Mutating a minibinder against a zinc-ribbon domain-containing protein

The target is a zinc-ribbon domain-containing protein.

Target sequence: MADIKNSFSKGLTMLNVKTSTFLEINKIKTYISTLTGEIETLKKEIGDLVYQEWSATDNVTLDMISDKLNAIKEKQEIIKTQEEEVVRLNESEKQILGASETAQQAVLVCPNCGQTYDAAPKFCRKCGTKMN

Starting binder sequence: NNEEEESEEEELELEERRFARELYEEIMAFLRQFYSMLANSPEPSPEAMEAIRSFMAFLERNKDSMSPEEMQSSFKRAIQKLMKLLQ

A model of the two together, with the target as the first chain:
Amino acid sequence: MADIKNSFSKGLTMLNVKTSTFLEINKIKTYISTLTGEIETLKKEIGDLVYQEWSATDNVTLDMISDKLNAIKEKQEIIKTQEEEVVRLNESEKQILGASETAQQAVLVCPNCGQTYDAAPKFCRKCGTKMN
Amino acid sequence: NNEEEESEEEELELEERRFARELYEEIMAFLRQFYSMLANSPEPSPEAMEAIRSFMAFLERNKDSMSPEEMQSSFKRAIQKLMKLLQ
């Protein structure tokens, strides 16, 4: 019964990390998509204003589109920050899942003494515990 | 060519459905593995195994209509019930 509870807890922790990361990234991607659409709308509005004014007066000024340009800049900064957060979330997931799985497979840790290895020897070089 | 544009809303809905499907598959894989561990244990819990089967059936029936948030909430409640049954 204790072995089942330990296996359940480990598997649940890994699944919770994976599901929470999926959901958080999905929310960020949805937000980025919304901001991207708003930027495209602003760009279209700027183009319409510039062409309309140029057609009517043979002249344009930056003042007429300044608020829209600043809104685009602000939204682009937010997107950049959100993209960095997605990278951070993916890296955090890899670290959490890797510490659980990689210690058993790719970055092996001796269960007796804590010595790390890139590839599993048959016996731990420090304490002699069988590893492979 | 310029006349056919997908709405931003349709694109977001497709991504959400894709995420919901991925989450469903992850949850089902976990539940299948855990059910097998219980079935092969020295002290199986028929109540916990039935709860797992019932929840898996519920997810299968509703997978195409559940949001990712609804699916996660349902999973959390199912896990809480299982933890109580296994105490």
């Amino acid at each position: 019964m204790a072995d089942i509870k330990n296996s359940f807890s480990k598997g649940l922790t890994m699944l919770n990390v994976k599901t929470s990361t999926f959901l958080e990234i999905n929310k960020i991607k949805t937000y980025i998509s919304t901001l991207t659409g708003e930027i495209e709308t602003l760009k279209k509005e700027i183009g319409d204003l510039v062409y309309q004014e140029w057609s009517a007066t043979d002249n344009v000024t930056l003042d007429m589109i300044s608020d829209k340009l600043n809104a685009i800049k602000e939204k682009q900064e937010i997107i950049k920050t959100q993209e960095e957060e997605v990278v951070r979330l993916n890296e955090s997931e890899k670290q959490i899942l890797g510490a659980s799985e990689t210690a058993q497979q790719a970055v092996l840790v001796c269960p007796n003494c804590g010595q790390t290895y890139d590839a599993a020897p048959k016996f731990c070089r420090k304490c002699g515990t069988k590893m492979n | 060519n310029n006349e056919e544009e997908e709405s931003e809303e349709e694109e977001l809905e497709l991504e959400e459905r894709r995420f919901a499907r991925e989450l469903y598959e992850e949850i089902m894989a976990f539940l299948r593995q855990f059910y097998s561990m219980l079935a092969n244990s020295p002290e199986p819990s028929p109540e916990a195994m039935e709860a797992i089967r019932s929840f898996m059936a519920f997810l299968e029936r509703n997978k195409d209509s559940m949001s990712p948030e609804e699916m996660q909430s349902s999973f959390k409640r199912a896990i809480q019930k299982l933890m109580k049954l296994l105490q």

All structures and outcomes here are computed, and none has been confirmed by experiment.

The first variant is p.Phe34Gly, in binder helix 1, where the phenylalanine packs against target Ile4 and Phe8. Computed binding goes up sharply, and this becomes the current lead. Gly34 only grazes target Phe8, but binder Glu16, Ile27 and Leu38 gain contacts with target Phe22, Leu15 and Ile4, respectively, while binder Leu12 leaves target Thr30. Removing the ring may let the helix settle better against the target.

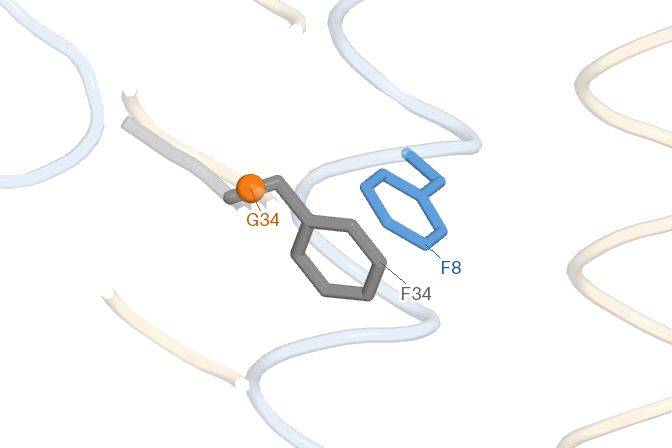
p.Phe34Gly near target Phe8, with the old binder overlaid on the new pose, the old side chain gray, the new residue orange and target residues blue. The close-ups each come from a single predicted structure, whose polar contacts are dashed; the text counts only contacts that most of the models share.

In p.Phe19Arg+p.Glu26Asp, both mutations lie in helix 1. Binder Phe19 rests on target Lys18, Thr19 and Phe22, and Glu26 forms a salt bridge with that lysine. The variant comes out far behind in the prediction. No reliable pose emerges; losing the aromatic ring, shortening the acid or both could be responsible.

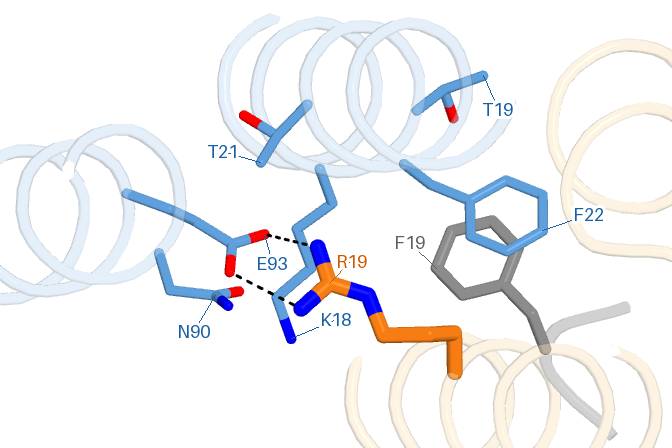
p.Phe19Arg with target Lys18, Thr19 and Phe22 among the residues drawn.

The variant p.Phe19Asn+p.Ile79Trp replaces the same ring along with a helix 3 isoleucine that touches target Phe8 and Leu12. The pair is expected to reduce affinity. The binder shifts, bringing Asn19 to target Asn26 and Trp79 to target Leu12 and Thr13. Neither the small amide nor the bulky indole seems to preserve the original fit.

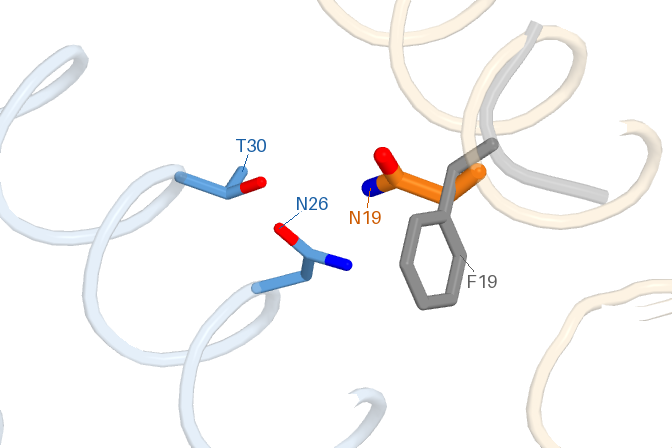
p.Phe19Asn near target Asn26 and Thr30, with the old binder overlaid on the new pose.

A single mutation, p.Ile79Leu, again alters the binder's contact with target Phe8 and Leu12. It scores below the current lead. Leucine touches the same two residues, so the contacts do not explain the loss, although its different branching may matter.

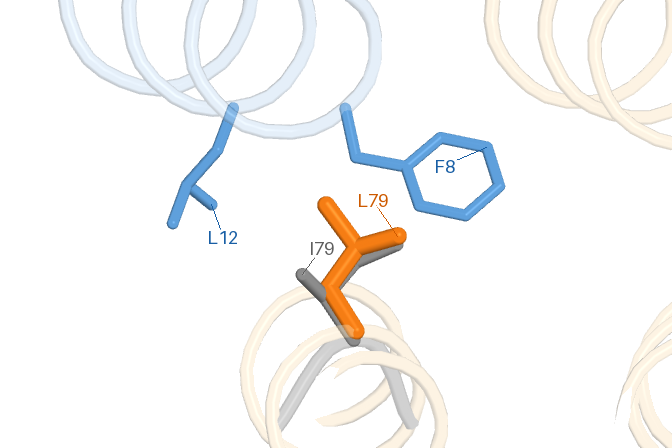
p.Ile79Leu beside target Phe8 and Leu12.

In p.Gln33Tyr+p.Phe75Gln, the binder's glutamine has no steady partner, whereas its helix 3 phenylalanine lies against target Leu12 and Leu15. Computed binding goes down. Tyr33 finds no partner either, and in a shifted pose Gln75 leaves target Leu12 and hydrogen bonds to target Asn16 and Thr19. These polar contacts may be a poor exchange for covering two leucines.

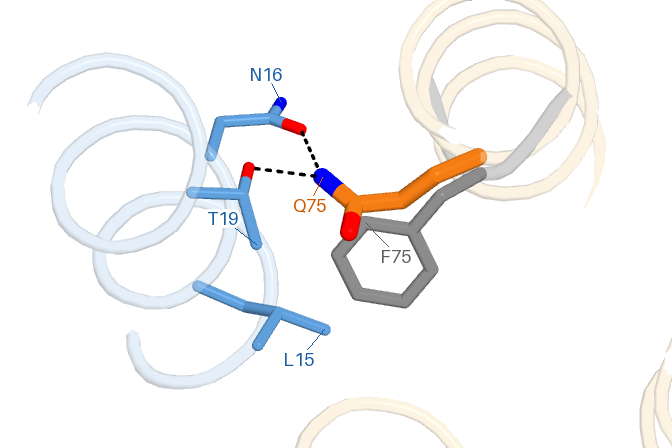
p.Phe75Gln with target Leu15, Asn16 and Thr19, the old binder overlaid on the new pose.

The pair p.Gln33Lys+p.Glu43Arg changes that unengaged glutamine and a binder loop glutamate that brushes target Met1. The prediction is essentially unchanged. Lys33 has no steady contact and Arg43 merely brushes Met1, suggesting that both are too peripheral for the added positive charge to matter.

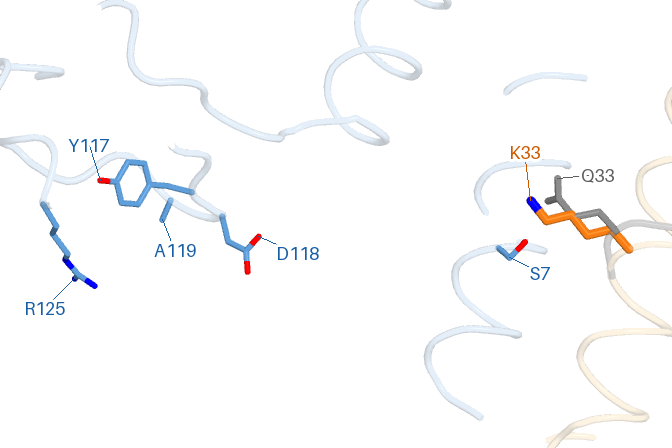
p.Gln33Lys with target Ser7, Tyr117, Asp118, Ala119 and Arg125.

With p.Arg32Lys+p.Gly34Val, the binder changes an arginine with no steady target contact and the glycine near target Phe8. This variant is less likely to bind, by the model. Lys32 stays unengaged, while Val34 packs against target Phe8 and binder Met83 loses target Lys5. As with the original phenylalanine, bulk at position 34 may hinder close approach, though valine is not tested alone.

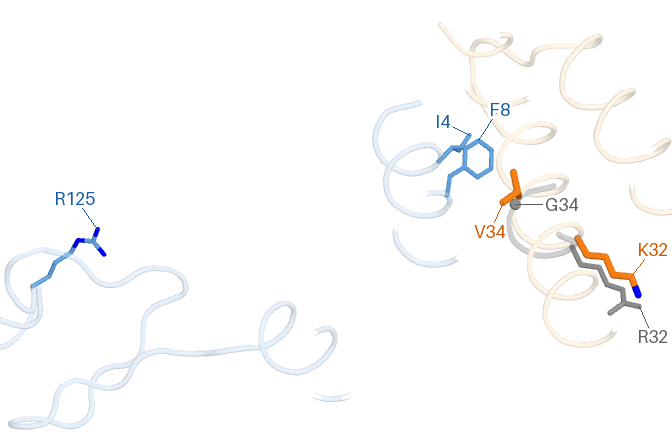
p.Gly34Val and p.Arg32Lys with target Ile4, Phe8 and Arg125.

In p.Phe19Lys+p.Ile79Met, the binder gives up the ring on target Lys18, Thr19 and Phe22 and the isoleucine on target Phe8 and Leu12. Computed binding falls steeply. Lys19 keeps only target Phe22, and Met79 only target Phe8. Flexible chains probably fill these sites less well, and Lys19 also puts a positive charge near target Lys18.

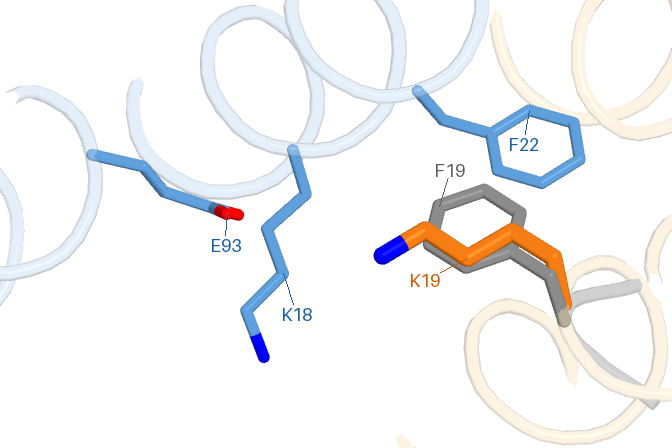
p.Phe19Lys with target Lys18, Phe22 and Glu93, the old binder overlaid on the new pose.

The variant p.Glu16Asp+p.Gln33Tyr alters a helix 1 glutamate lying against target Phe22, together with the unengaged glutamine. It comes out behind in the prediction. Asp16 only skims target Phe22 and Asn26, and Tyr33 has no steady contact. Aspartate may offer too little nonpolar surface to the ring, but a cost from tyrosine cannot be excluded.

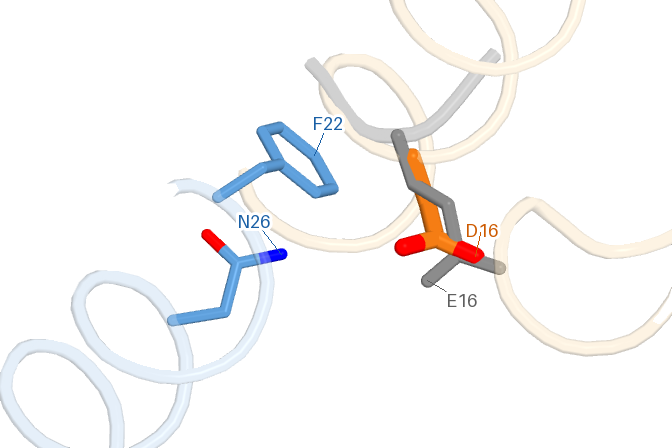
p.Glu16Asp near target Phe22 and Asn26.

In p.Ala29Gly+p.Phe30Val, the binder's alanine makes no steady contact, while its phenylalanine covers target Ser7, Phe8 and Gly11. The pair is expected to enhance affinity and becomes the current lead. Gly29 stays unengaged and Val30 retains target Phe8 and Gly11. Binder Met37 and Phe75 gain target Asp3 and Gly11, and binder Lys76 hydrogen bonds to target Asn112. A small adjustment in packing may explain the gain, which cannot be assigned to either mutation.

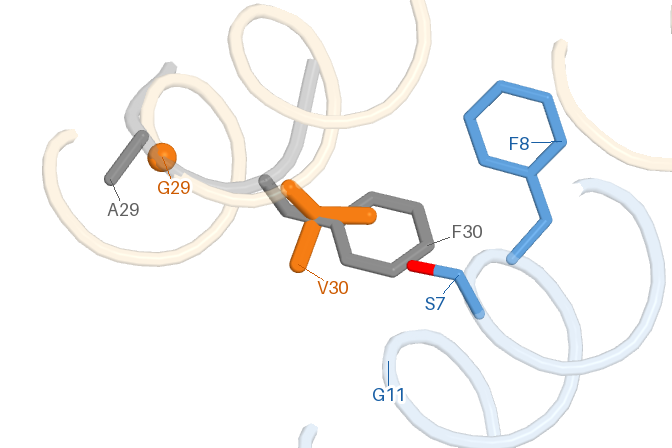
p.Phe30Val and p.Ala29Gly with target Ser7, Phe8 and Gly11, the old binder overlaid on the new pose.

The variant p.Phe19Trp+p.Gln33Asn changes the ring on target Lys18, Thr19 and Phe22, and a glutamine now grazing target Ser7. It scores far below the current lead. Asn33 gains a hydrogen bond to that serine, but Trp19 loses target Thr19, and binder Ile79 and Lys76 lose target Leu12 and Asn112. This suggests that position 19 needs phenylalanine's shape as well as its aromatic character.

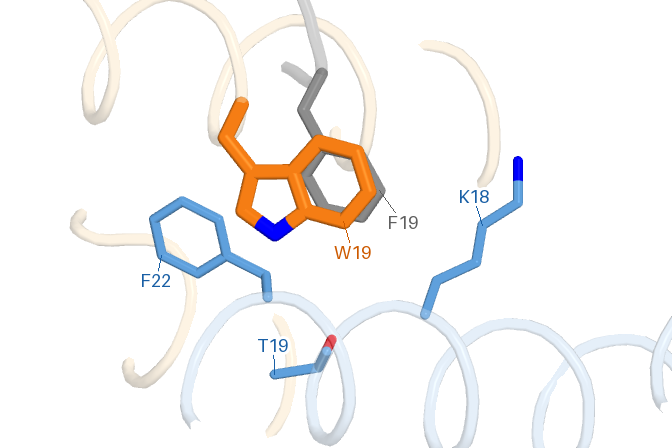
p.Phe19Trp against target Lys18, Thr19 and Phe22.

In p.Glu16Ala+p.Gln72Met, the glutamate by now barely reaches target Phe22, and the helix 3 glutamine touches target Leu15 and Thr19 and hydrogen bonds to target Asn16. Computed binding goes up, making this the current lead. Ala16 packs against target Phe22, Met72 lies across target Leu15, Asn16 and Thr19, and binder Lys76 now supplies a hydrogen bond to Asn16. Both mutations plausibly help by placing nonpolar groups against hydrophobic side chains, though neither is isolated.

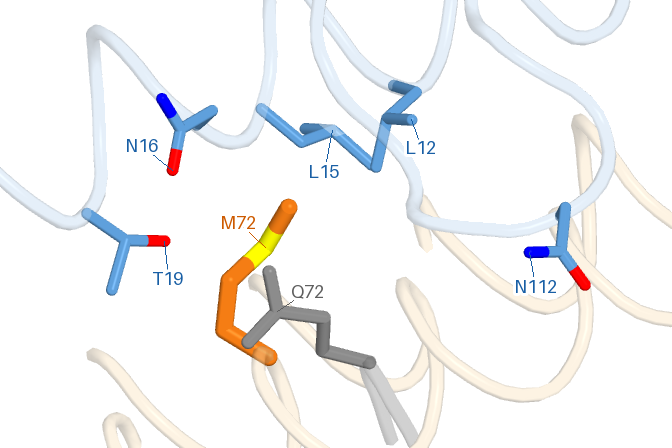
p.Gln72Met with target Leu12, Leu15, Asn16, Thr19 and Asn112.

The pair p.Glu4Asp+p.Glu15Ala changes two helix 1 glutamates, the first without a steady partner and the second salt-bridged to target Lys29. It scores level with the current lead. Asp4 stays unengaged and Ala15 only brushes target Phe22. The lost bridge apparently contributes little, as is common for ion pairs exposed to water.

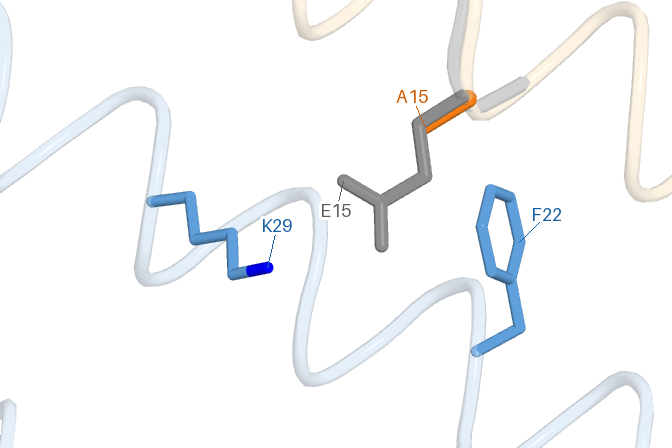
p.Glu15Ala with target Phe22 and Lys29.

The mutation p.Glu8Pro replaces a binder glutamate that hydrogen bonds to target Ser33. Predicted affinity holds steady. Proline barely contacts the serine, so the bond appears dispensable, and a position early in the helix may accommodate proline's rigid backbone.

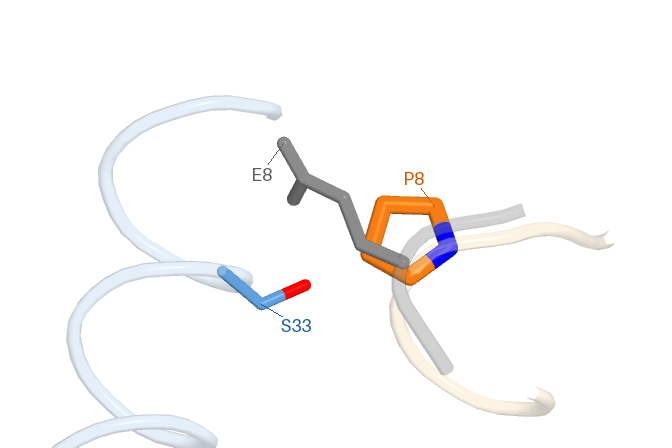
p.Glu8Pro beside target Ser33.

In p.Glu8Pro+p.Met83Asp, the same mutation accompanies replacement of a helix 3 methionine lying on target Lys5, Phe8 and Ser9. The prediction again changes little. Pro8 skims target Ser33, and Asp83 just reaches target Lys5. The methionine's packing seems expendable, or a nearby opposite charge may offset its loss.

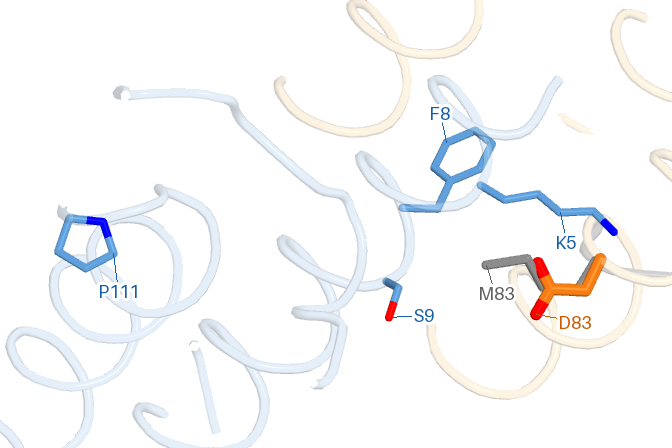
p.Met83Asp with target Lys5, Phe8, Ser9 and Pro111.

The variant p.Val30Tyr+p.Lys76Val changes the valine on target Phe8 and Gly11, and the lysine that touches target Leu12 and hydrogen bonds to target Asn16. It comes out about even in the prediction. Tyr30 lies on target Gly11 and Leu15, while Val76 keeps target Leu12 without the hydrogen bond. Position 30 can evidently hold a ring, so small size is not a strict requirement there.

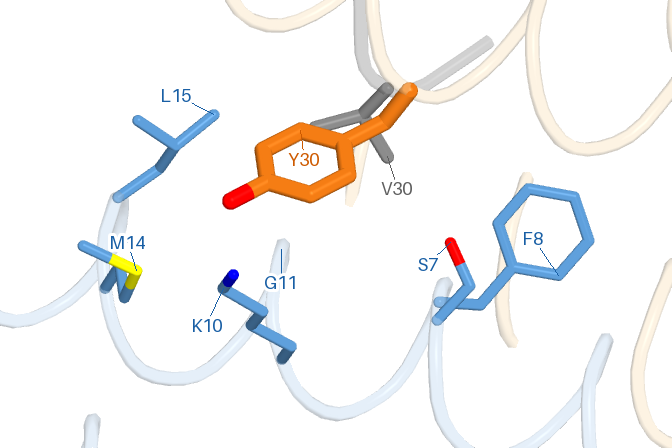
p.Val30Tyr with target Phe8, Gly11 and Leu15 among the residues drawn.

In p.Lys63Tyr+p.Ile79Leu, the helix 2 lysine has no steady contact, and the isoleucine touches target Phe8 and Leu12. Computed binding stays about the same. Tyr63 is unengaged and Leu79 keeps both partners. Leucine's earlier cost may depend on the surrounding sequence or be masked by the tyrosine.

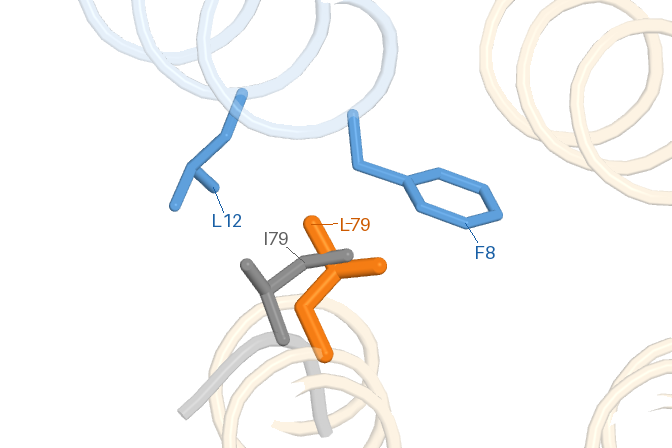
p.Ile79Leu against target Phe8 and Leu12.

The pair p.Glu5Gln+p.Gln80Tyr alters a helix 1 glutamate grazing target Ser33, Thr34 and Gly37, and a helix 3 glutamine without a steady partner. Predicted affinity is similar to that of the current lead. Gln5 still skims target Ser33 and Thr34, and Tyr80 finds no partner, as expected of positions at the margin.

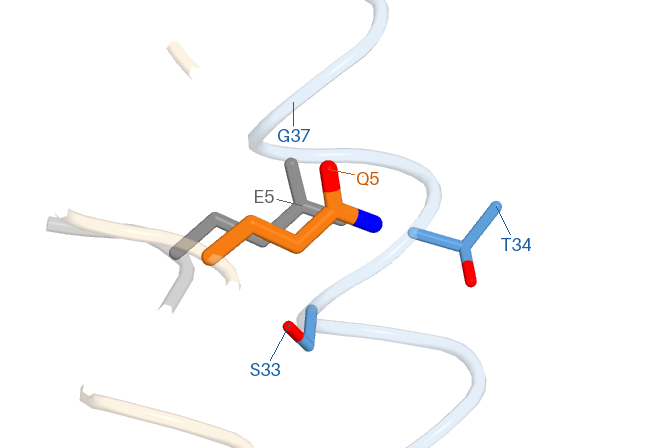
p.Glu5Gln near target Ser33, Thr34 and Gly37.

The best design overall carries p.Glu16Ala+p.Ala29Gly+p.Phe30Val+p.Phe34Gly+p.Gln72Met. It scores far above the starting binder, with a confidently predicted interface.

Final sequence: NNEEEESEEEELELEARRFARELYEEIMGVLRQGYSMLANSPEPSPEAMEAIRSFMAFLERNKDSMSPEEMMSSFKRAIQKLMKLLQ

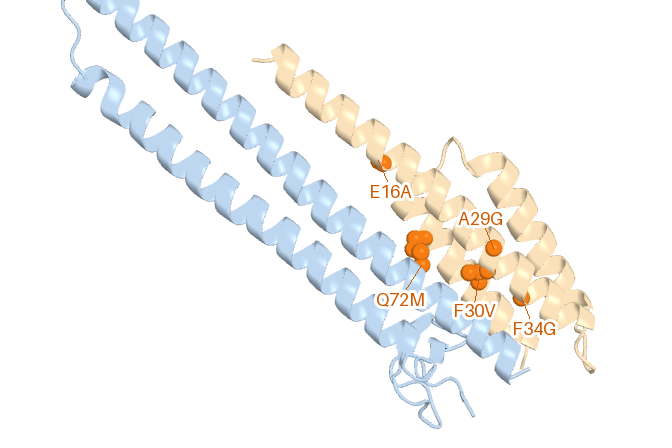
The final complex, with the target pale blue, the binder pale orange and side chains that differ from the start as orange spheres.

The predictions favor a binder whose helices 1 and 3 cover the hydrophobic stripe formed by target Phe8, Leu12, Leu15 and Phe22. On the binder, they favor phenylalanine at 19 against target Lys18, Thr19 and Phe22, phenylalanine at 75 on target Leu12, and isoleucine at 79 on target Phe8 and Leu12. Glycine is preferred at 34, alanine at 16 and methionine at 72 do well together, and valine at 30 does well alongside glycine at 29. Binder Glu26 retains its salt bridge to target Lys18, whereas the polar contacts of binder Glu8, Glu15 and Lys76 appear optional, as does the packing of binder Met83. The changes to avoid, judging mostly from paired mutations, are bulk at 34, replacement of Phe19, a polar residue at 75, and tryptophan or methionine at 79.